Biochemist: What surface does this binder cover, and on which target?

Structural biologist: A patch of loops, strands and helices, mixing hydrophobic and charged side chains, on a clostridial protein containing a dinitrogenase iron-molybdenum cofactor biosynthesis domain. All structures and binding effects here are computed predictions, not experimental findings.

Biochemist: The target sequence is MKIAVATDGKTLTSRVAGEFTQCTHLLIVDMETMAFEAFEHDRVRDEEGLALAQLVVRHDCEALITGRIEGEPFELLAAEQITRYYGAGYTAAEALDLMEKLQLEIICDYEGSPDHLHGLSCEGACEGVEH

The starting minibinder, 93 residues long and our first baseline, is RKRKRSFRFKLFRGVQRYLKEKKKNGEISAEERREMIREAQKYLGRHKDDEKLIKGLLEFAKEYGLDPEELEEYFEFDEEEEELFEKVIKEFQ

Here is the predicted structure of the unmutated complex.
């Protein structure tokens, strides 16, 4: 089981990033062993965070722990059934523990998005996943 | 690996998959799905013991009128987990 964590550093003692697009690293953690890989985030080339979200998907992560996440990264992860947990204010290690205890809040929407499909392109009448 | 921790998360993930299918089929709204996921998190978050975790799941299912046997299809249990789940369901009735 793999969990992604958007962080402001390359280790499990690093803080969870307050905003997904502004993280400096993405940690991919194997929850069975606690081994992890750290990936640098090129914020200049990936201003919207879509490439980072695609990295989360490519590693078959079950969930992502981050701060605020919006727009295309949010929609991609939601469509791929990758749960977003709000972990800002904790280290990666702390947030992972809280996630396993189901004590982190789930990010179900973002500011400026509709509670429904307003203003978002959604092919997904056939998908059943809101955007 | 550790069945206790993985088991809680496995149950919660199974609930999320089940509710996604319910929304896809038009049986619940997106808002209802979000509320039910948040409530499932509360019901499953209080226990460390696998049997008590299943009881919490069954309380959630009862509150929202969900069929526990239908939910079971979404958990991908191994033999031990399935036996425990079926045992607790019978006792819960």

Binder Phe12, in helix 1, and Gln41, in helix 2, both rest against target Leu102 and Ile106, and Gln41 hydrogen-bonds to the target's Leu104 backbone. Would you estimate that F12L/Q41R strengthens, weakens or preserves binding?

Structural biologist: Weakens, by this estimate. The variant has no reliable placement on the target. A smaller side chain or a new charge may suit this hydrophobic patch poorly, but the two mutations cannot be separated.

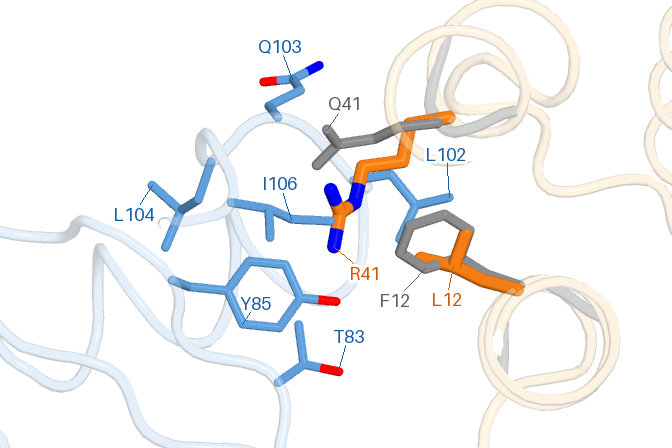
F12L/Q41R laid onto the earlier pose near target Leu102, Leu104 and Ile106, with old side chains gray, new ones orange and target residues blue. The close-ups each come from a single predicted structure, whose polar contacts are dashed; the discussion ignores those that don't recur across predictions.

Biochemist: Binder Lys2, in the N-terminal loop, has no stable partner, while Arg8 in helix 1 lies against target Lys101 and Leu102. What is the net effect of K2L/R8K?

Structural biologist: A predicted net gain, so this becomes the baseline. Lys8 keeps the same partners, and Leu2 now leans on target Glu32. That added contact may help, though neither mutation is tested alone.

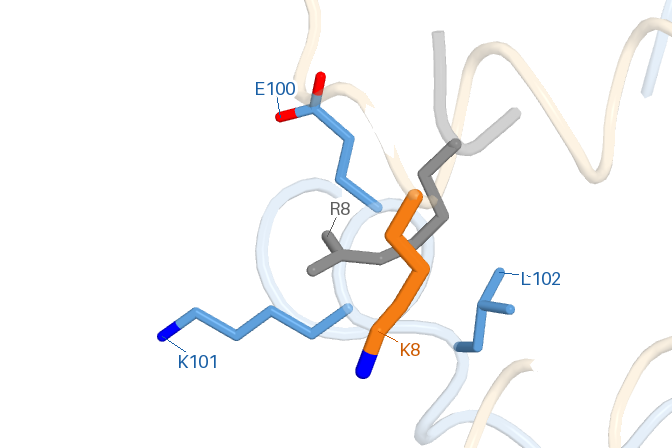
R8K beside target Glu100, Lys101 and Leu102.

Biochemist: Binder Lys23, in helix 1, grazes target Gln81, and Gln41 still sits on the hydrophobic patch. Is the effect of K23R/Q41N positive, negative or null?

Structural biologist: Negative, in the model, and the binder shifts position. Arg23 still only grazes Gln81, while Asn41 loses the hydrogen bond and scarcely reaches target Leu102 and Ile106. Asparagine keeps the amide but is probably a carbon too short.

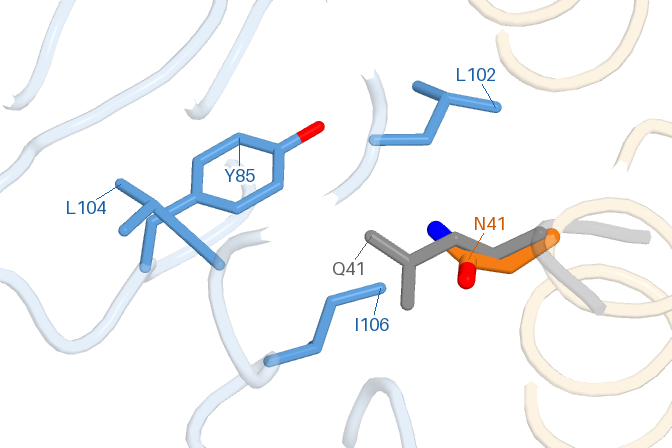
Q41N near target Leu102, Leu104 and Ile106.

Biochemist: In helix 2, binder Arg33 touches and hydrogen-bonds to target Gln81, and Leu44 meets target Leu102. What does R33Y/L44D do to affinity?

Structural biologist: Sharply reduces it, by prediction, and no convincing complex emerges. Putting a carboxylate against leucine is plausibly costly, as is losing the arginine's hydrogen bond.

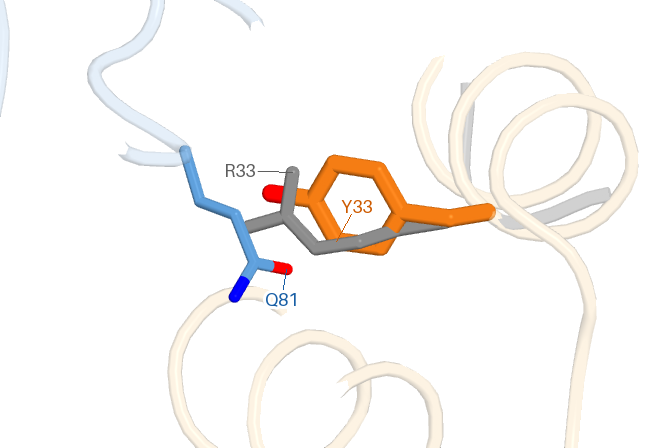
R33Y laid onto the earlier pose beside target Gln81.

Biochemist: Also in helix 2, binder Arg34 brushes target Cys108, and Gly45 brushes target Leu102. What is your best estimate for R34A/G45D?

Structural biologist: It weakens binding, by this estimate. Ala34 skims target Ser121 to Glu123, and Asp45 skims target Lys101 and Leu102. Binder Arg38 loses Cys108, and Gln41 loses target Ile106, so helix 2 may be less well seated.

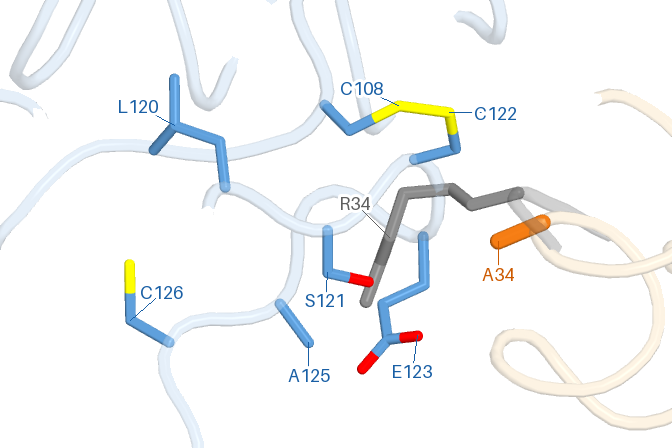
R34A near target Cys108, Ser121, Cys122 and Glu123.

Biochemist: Binder Arg5, in the N-terminal loop, contacts target Met1, and Phe9 in helix 1 nestles against target Met1, Met99 and Glu100. What is the net effect of R5K/F9L?

Structural biologist: A large predicted loss, with no dependable binding geometry. Branched leucine may fit between the methionines less well than a flat ring, though R5K could contribute.

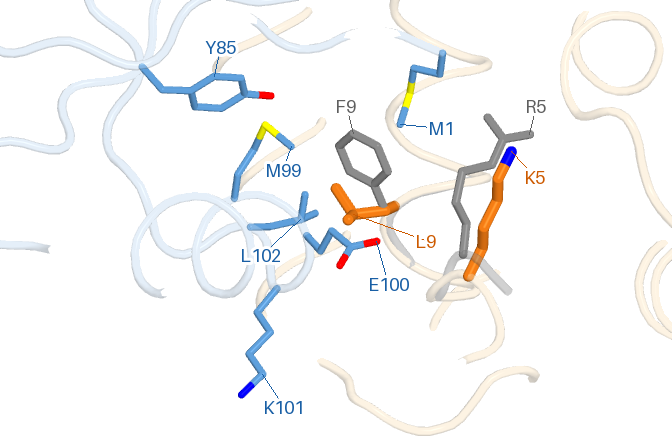
R5K/F9L laid onto the earlier pose near target Met1, Met99 and Glu100.

Biochemist: The baseline keeps Arg5 on target Met1, and binder Ala30 in helix 2 has no lasting contact. Is R5L/A30S positive, negative or null?

Structural biologist: Strongly positive, in the model, and both mutations carry forward. Leu5 contacts target Met1 and Met31, and the backbone of binder Ser6 gains a hydrogen bond to target Glu100. Ser30 finds no partner, so leucine meeting methionines is the likelier explanation, though unproven.

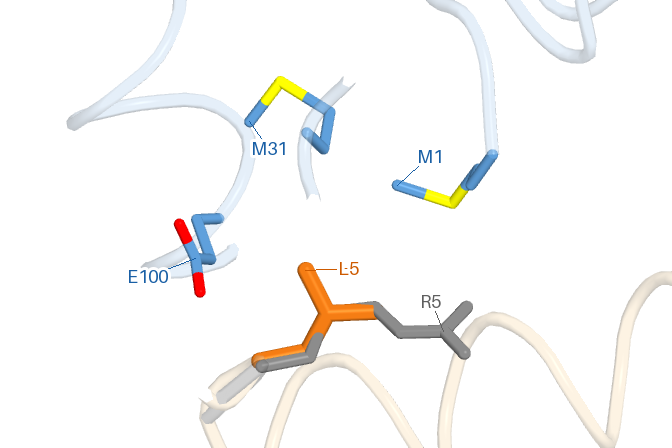
R5L beside target Met1, Met31 and Glu100.

Biochemist: Binder Gln16, in helix 1, hydrogen-bonds to target Thr83, while Glu31 in helix 2 has no steady partner. What does Q16M/E31K do to affinity?

Structural biologist: Leaves predicted affinity about the same, so the baseline stands. Met16 only brushes target Thr83 and Tyr85, and Lys31 stays unengaged. That hydrogen bond appears dispensable here.

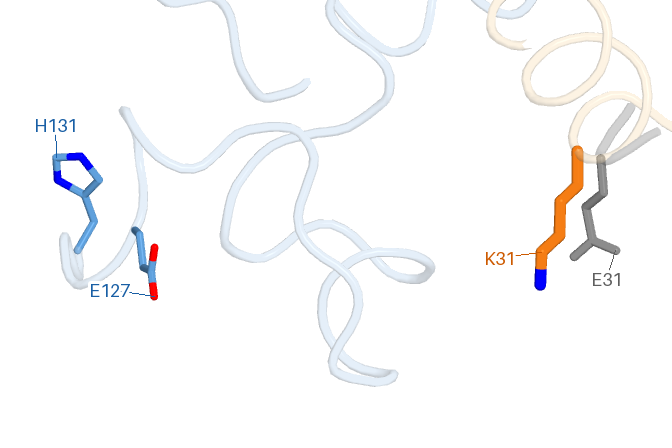
E31K with target Glu127 and His131.

Biochemist: Binder Lys23 now rests on target Gln81, while Arg34 and Glu35 in helix 2 make no stable contact. Does K23R/R34D/E35F strengthen, weaken or preserve binding?

Structural biologist: Strengthens, by this estimate, giving a new baseline. Arg23 stays on Gln81, Asp34 forms a salt bridge with target Arg84 and touches Cys108, and Phe35 meets target Leu120. Binder Glu31 gains target His116 and Leu117, and Arg33 moves its hydrogen bond to the Gln81 backbone. Complementary charge and added hydrophobic contact probably help, but the credit is shared.

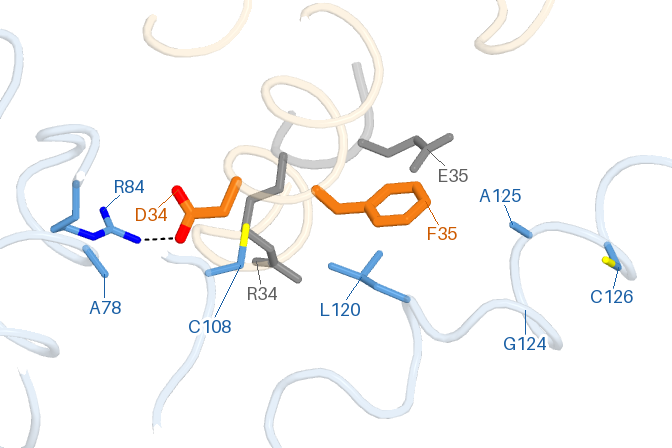
R34D/E35F near target Arg84, Cys108 and Leu120.

Biochemist: Binder Arg1 grazes target Glu32 and Thr33, Phe9 lies on target Met1, Met99 and Glu100, and Tyr43 in helix 2 has no regular partner. What is the net effect of R1H/F9M/Y43R?

Structural biologist: Essentially none is predicted. His1 grazes Glu32, Arg43 is unengaged, and Met9 keeps Met1 and Glu100. Binder Glu31 loses its contacts without apparent cost. Flexible methionine may stand in adequately for the ring.

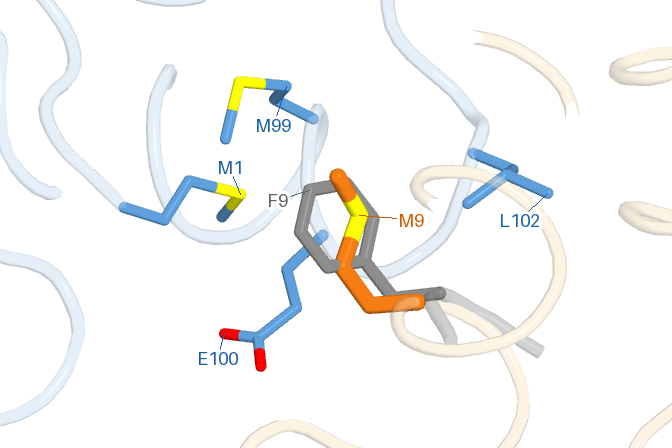
F9M among target Met1, Met99 and Glu100.

Biochemist: Binder Lys8 lies along target Lys101 and Leu102. Lys24 in helix 1 skims target Gln81, and Ile37 in helix 2 skims target Thr83 and Ile106. Which way does K8F/K24Q/I37L move affinity?

Structural biologist: The computed effect is strongly negative. Gln24 and Leu37 keep those light contacts, but Phe8 retains only Leu102, the binder shifts, and its Glu31 loses target Leu117. A rigid ring may fit worse than a flexible chain, although the other mutations could matter.

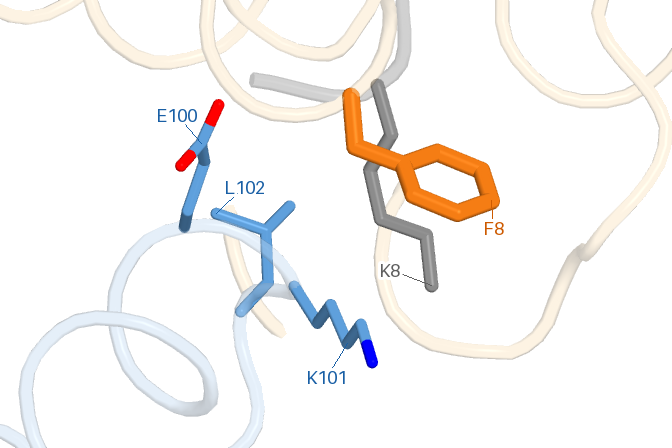
K8F beside target Glu100, Lys101 and Leu102.

Biochemist: Binder Glu31 contacts target His116 and Leu117 in this baseline, and loop residue Arg46 has no steady partner. What does E31K/R46K do to affinity?

Structural biologist: Leaves it roughly alone, by prediction. Lys31 switches to a salt bridge with target Asp115, Lys46 stays free, and binder Arg33 gains a hydrogen bond to target Gln81. The new contacts may merely replace the old.

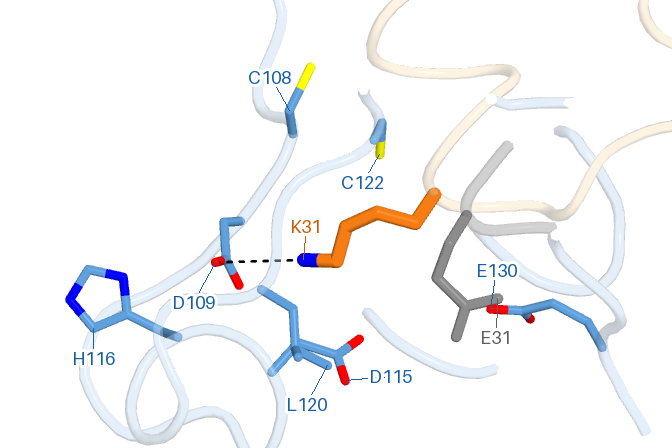
E31K near target Asp115 and His116.

Biochemist: Binder Leu19, in helix 1, brushes target Gln81, and binder Glu32, in helix 2, rests on target Leu120. What is your estimate for L19Y/E32L?

Structural biologist: It preserves binding, by this estimate, so the baseline stays. Tyr19 has no stable contact, and Leu32 only grazes target Glu127. Binder Lys8 gains a hydrogen bond to the target's Lys101 backbone, while Arg33 approaches the like-charged target Arg84; these may cancel.

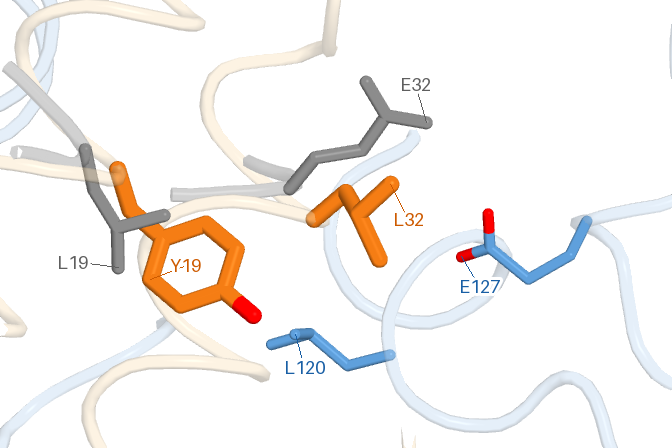
L19Y/E32L with target Leu120 and Glu127.

Biochemist: Binder Leu5 now only lightly touches target Met31 and Glu100, and Leu44 sits on target Leu102. What is the net effect of L5A/L44Y?

Structural biologist: A predicted net loss. Ala5 loses contact, while Tyr44 stays on Leu102. Binder Phe12 and Gln16 gain target Tyr85, and Arg17 replaces Arg13 in the salt bridge to target Glu62, but Gln41 loses target Ile106. Too little bulk at position 5, or too much at 44, could be responsible.

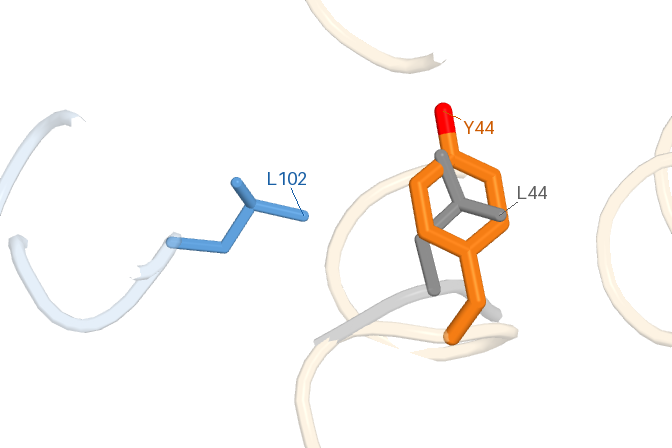
L44Y against target Leu102.

Biochemist: Binder Arg3, in the N-terminal loop, hydrogen-bonds to the target's Met31 backbone, pairs backbones with Glu32, leans on Glu32 and Met34, and forms a salt bridge with Glu100. Binder Lys8 contacts target Lys101 and Leu102, and Arg13 in helix 1 contacts target Met1 and pairs with Glu62. Is R3F/K8D/R13K positive, negative or null?

Structural biologist: Strongly negative, in the model. Phe3 only grazes target Glu32, and Asp8 skims target Glu100 to Leu102. Lys13 keeps Met1 but cedes Glu62 to binder Arg17, while binder Glu31 loses target His116 and Leu44 loses Leu102. Dismantling the Arg3 network and placing an acid near Glu100 probably both hurt.

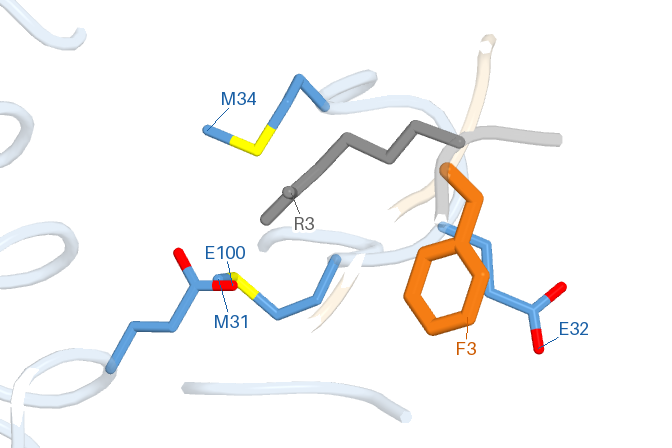
R3F near target Met31, Glu32, Met34 and Glu100.

Biochemist: The baseline retains that Arg3 network, with binder Arg23 against target Gln81. What does R3L/R23L do to affinity?

Structural biologist: Greatly reduces predicted affinity. Leu23 still contacts Gln81, but Leu3 keeps only target Met34. Binder Leu5 and Phe35 gain target Met1 and Cys122 respectively, which apparently cannot compensate for the lost polar bonds.

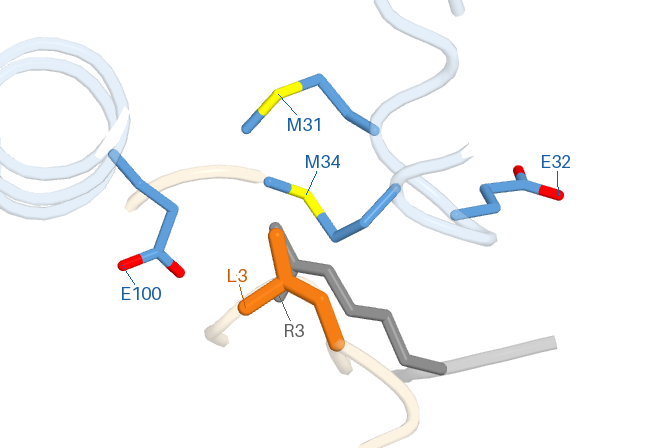
R3L near target Met31, Glu32, Met34 and Glu100.

Biochemist: Starting from the same Arg3 contacts, with binder Lys20 of helix 1 on target Gln81, does R3M/K20L strengthen, weaken or preserve binding?

Structural biologist: Weakens, by this estimate, though less than the other Arg3 variants. Leu20 stays on Gln81. Met3 keeps target Met34 and the backbone pairing with target Glu32, perhaps softening the loss, but cannot supply arginine's charge or side-chain hydrogen bonds.

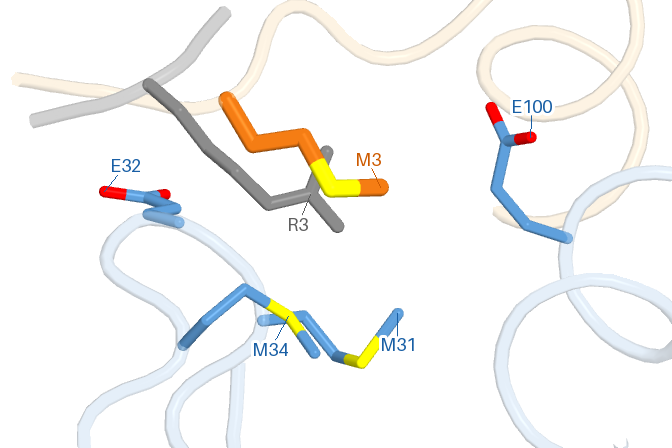
R3M near target Met31, Glu32, Met34 and Glu100.

Biochemist: Which design comes out best overall?

Structural biologist: The one carrying K2L/R5L/R8K/K23R/A30S/R34D/E35F, predicted to bind far better than the start, with a confidently modelled interface. Its sequence is RLRKLSFKFKLFRGVQRYLKEKRKNGEISSEERDFMIREAQKYLGRHKDDEKLIKGLLEFAKEYGLDPEELEEYFEFDEEEEELFEKVIKEFQ

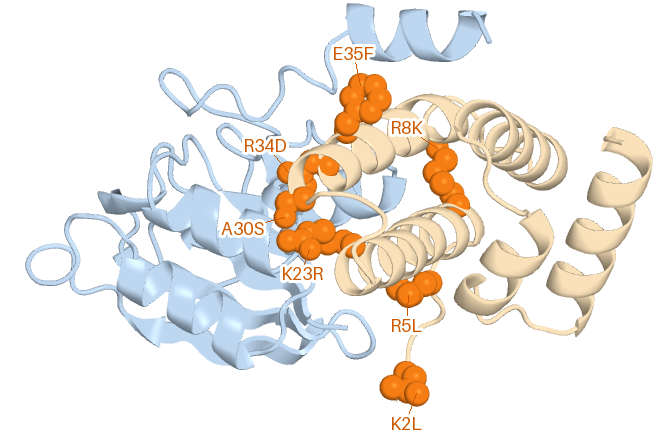
The final complex, with the target pale blue, the binder pale orange and side chains differing from the start as orange spheres.

Biochemist: So what does this target want from a binder?

Structural biologist: Mutations always come in groups here, so individual preferences are inferences. In the binder's N-terminal loop, the predictions favor Arg3, linking target Glu100 and the Met31 backbone, with leucines at 2 and 5. In helix 1, they favor lysine at 8 and phenylalanine or methionine at 9, beside target Met1. Around target Leu102, they favor keeping binder Phe12, Leu44 and Gln41, whose amide reaches the target backbone. They also favor binder Arg33 at target Gln81, an acid at 34 facing target Arg84, and a hydrophobic side chain at 35 against target Leu120.

Binder positions 16, 19, 31 and 32 look tolerant. The predictions argue against hydrophobic replacements for Arg3, an acid or ring at 8, leucine at 9 or 12, a shorter or charged residue at 41, and acids at 44 or 45 beside target Leu102.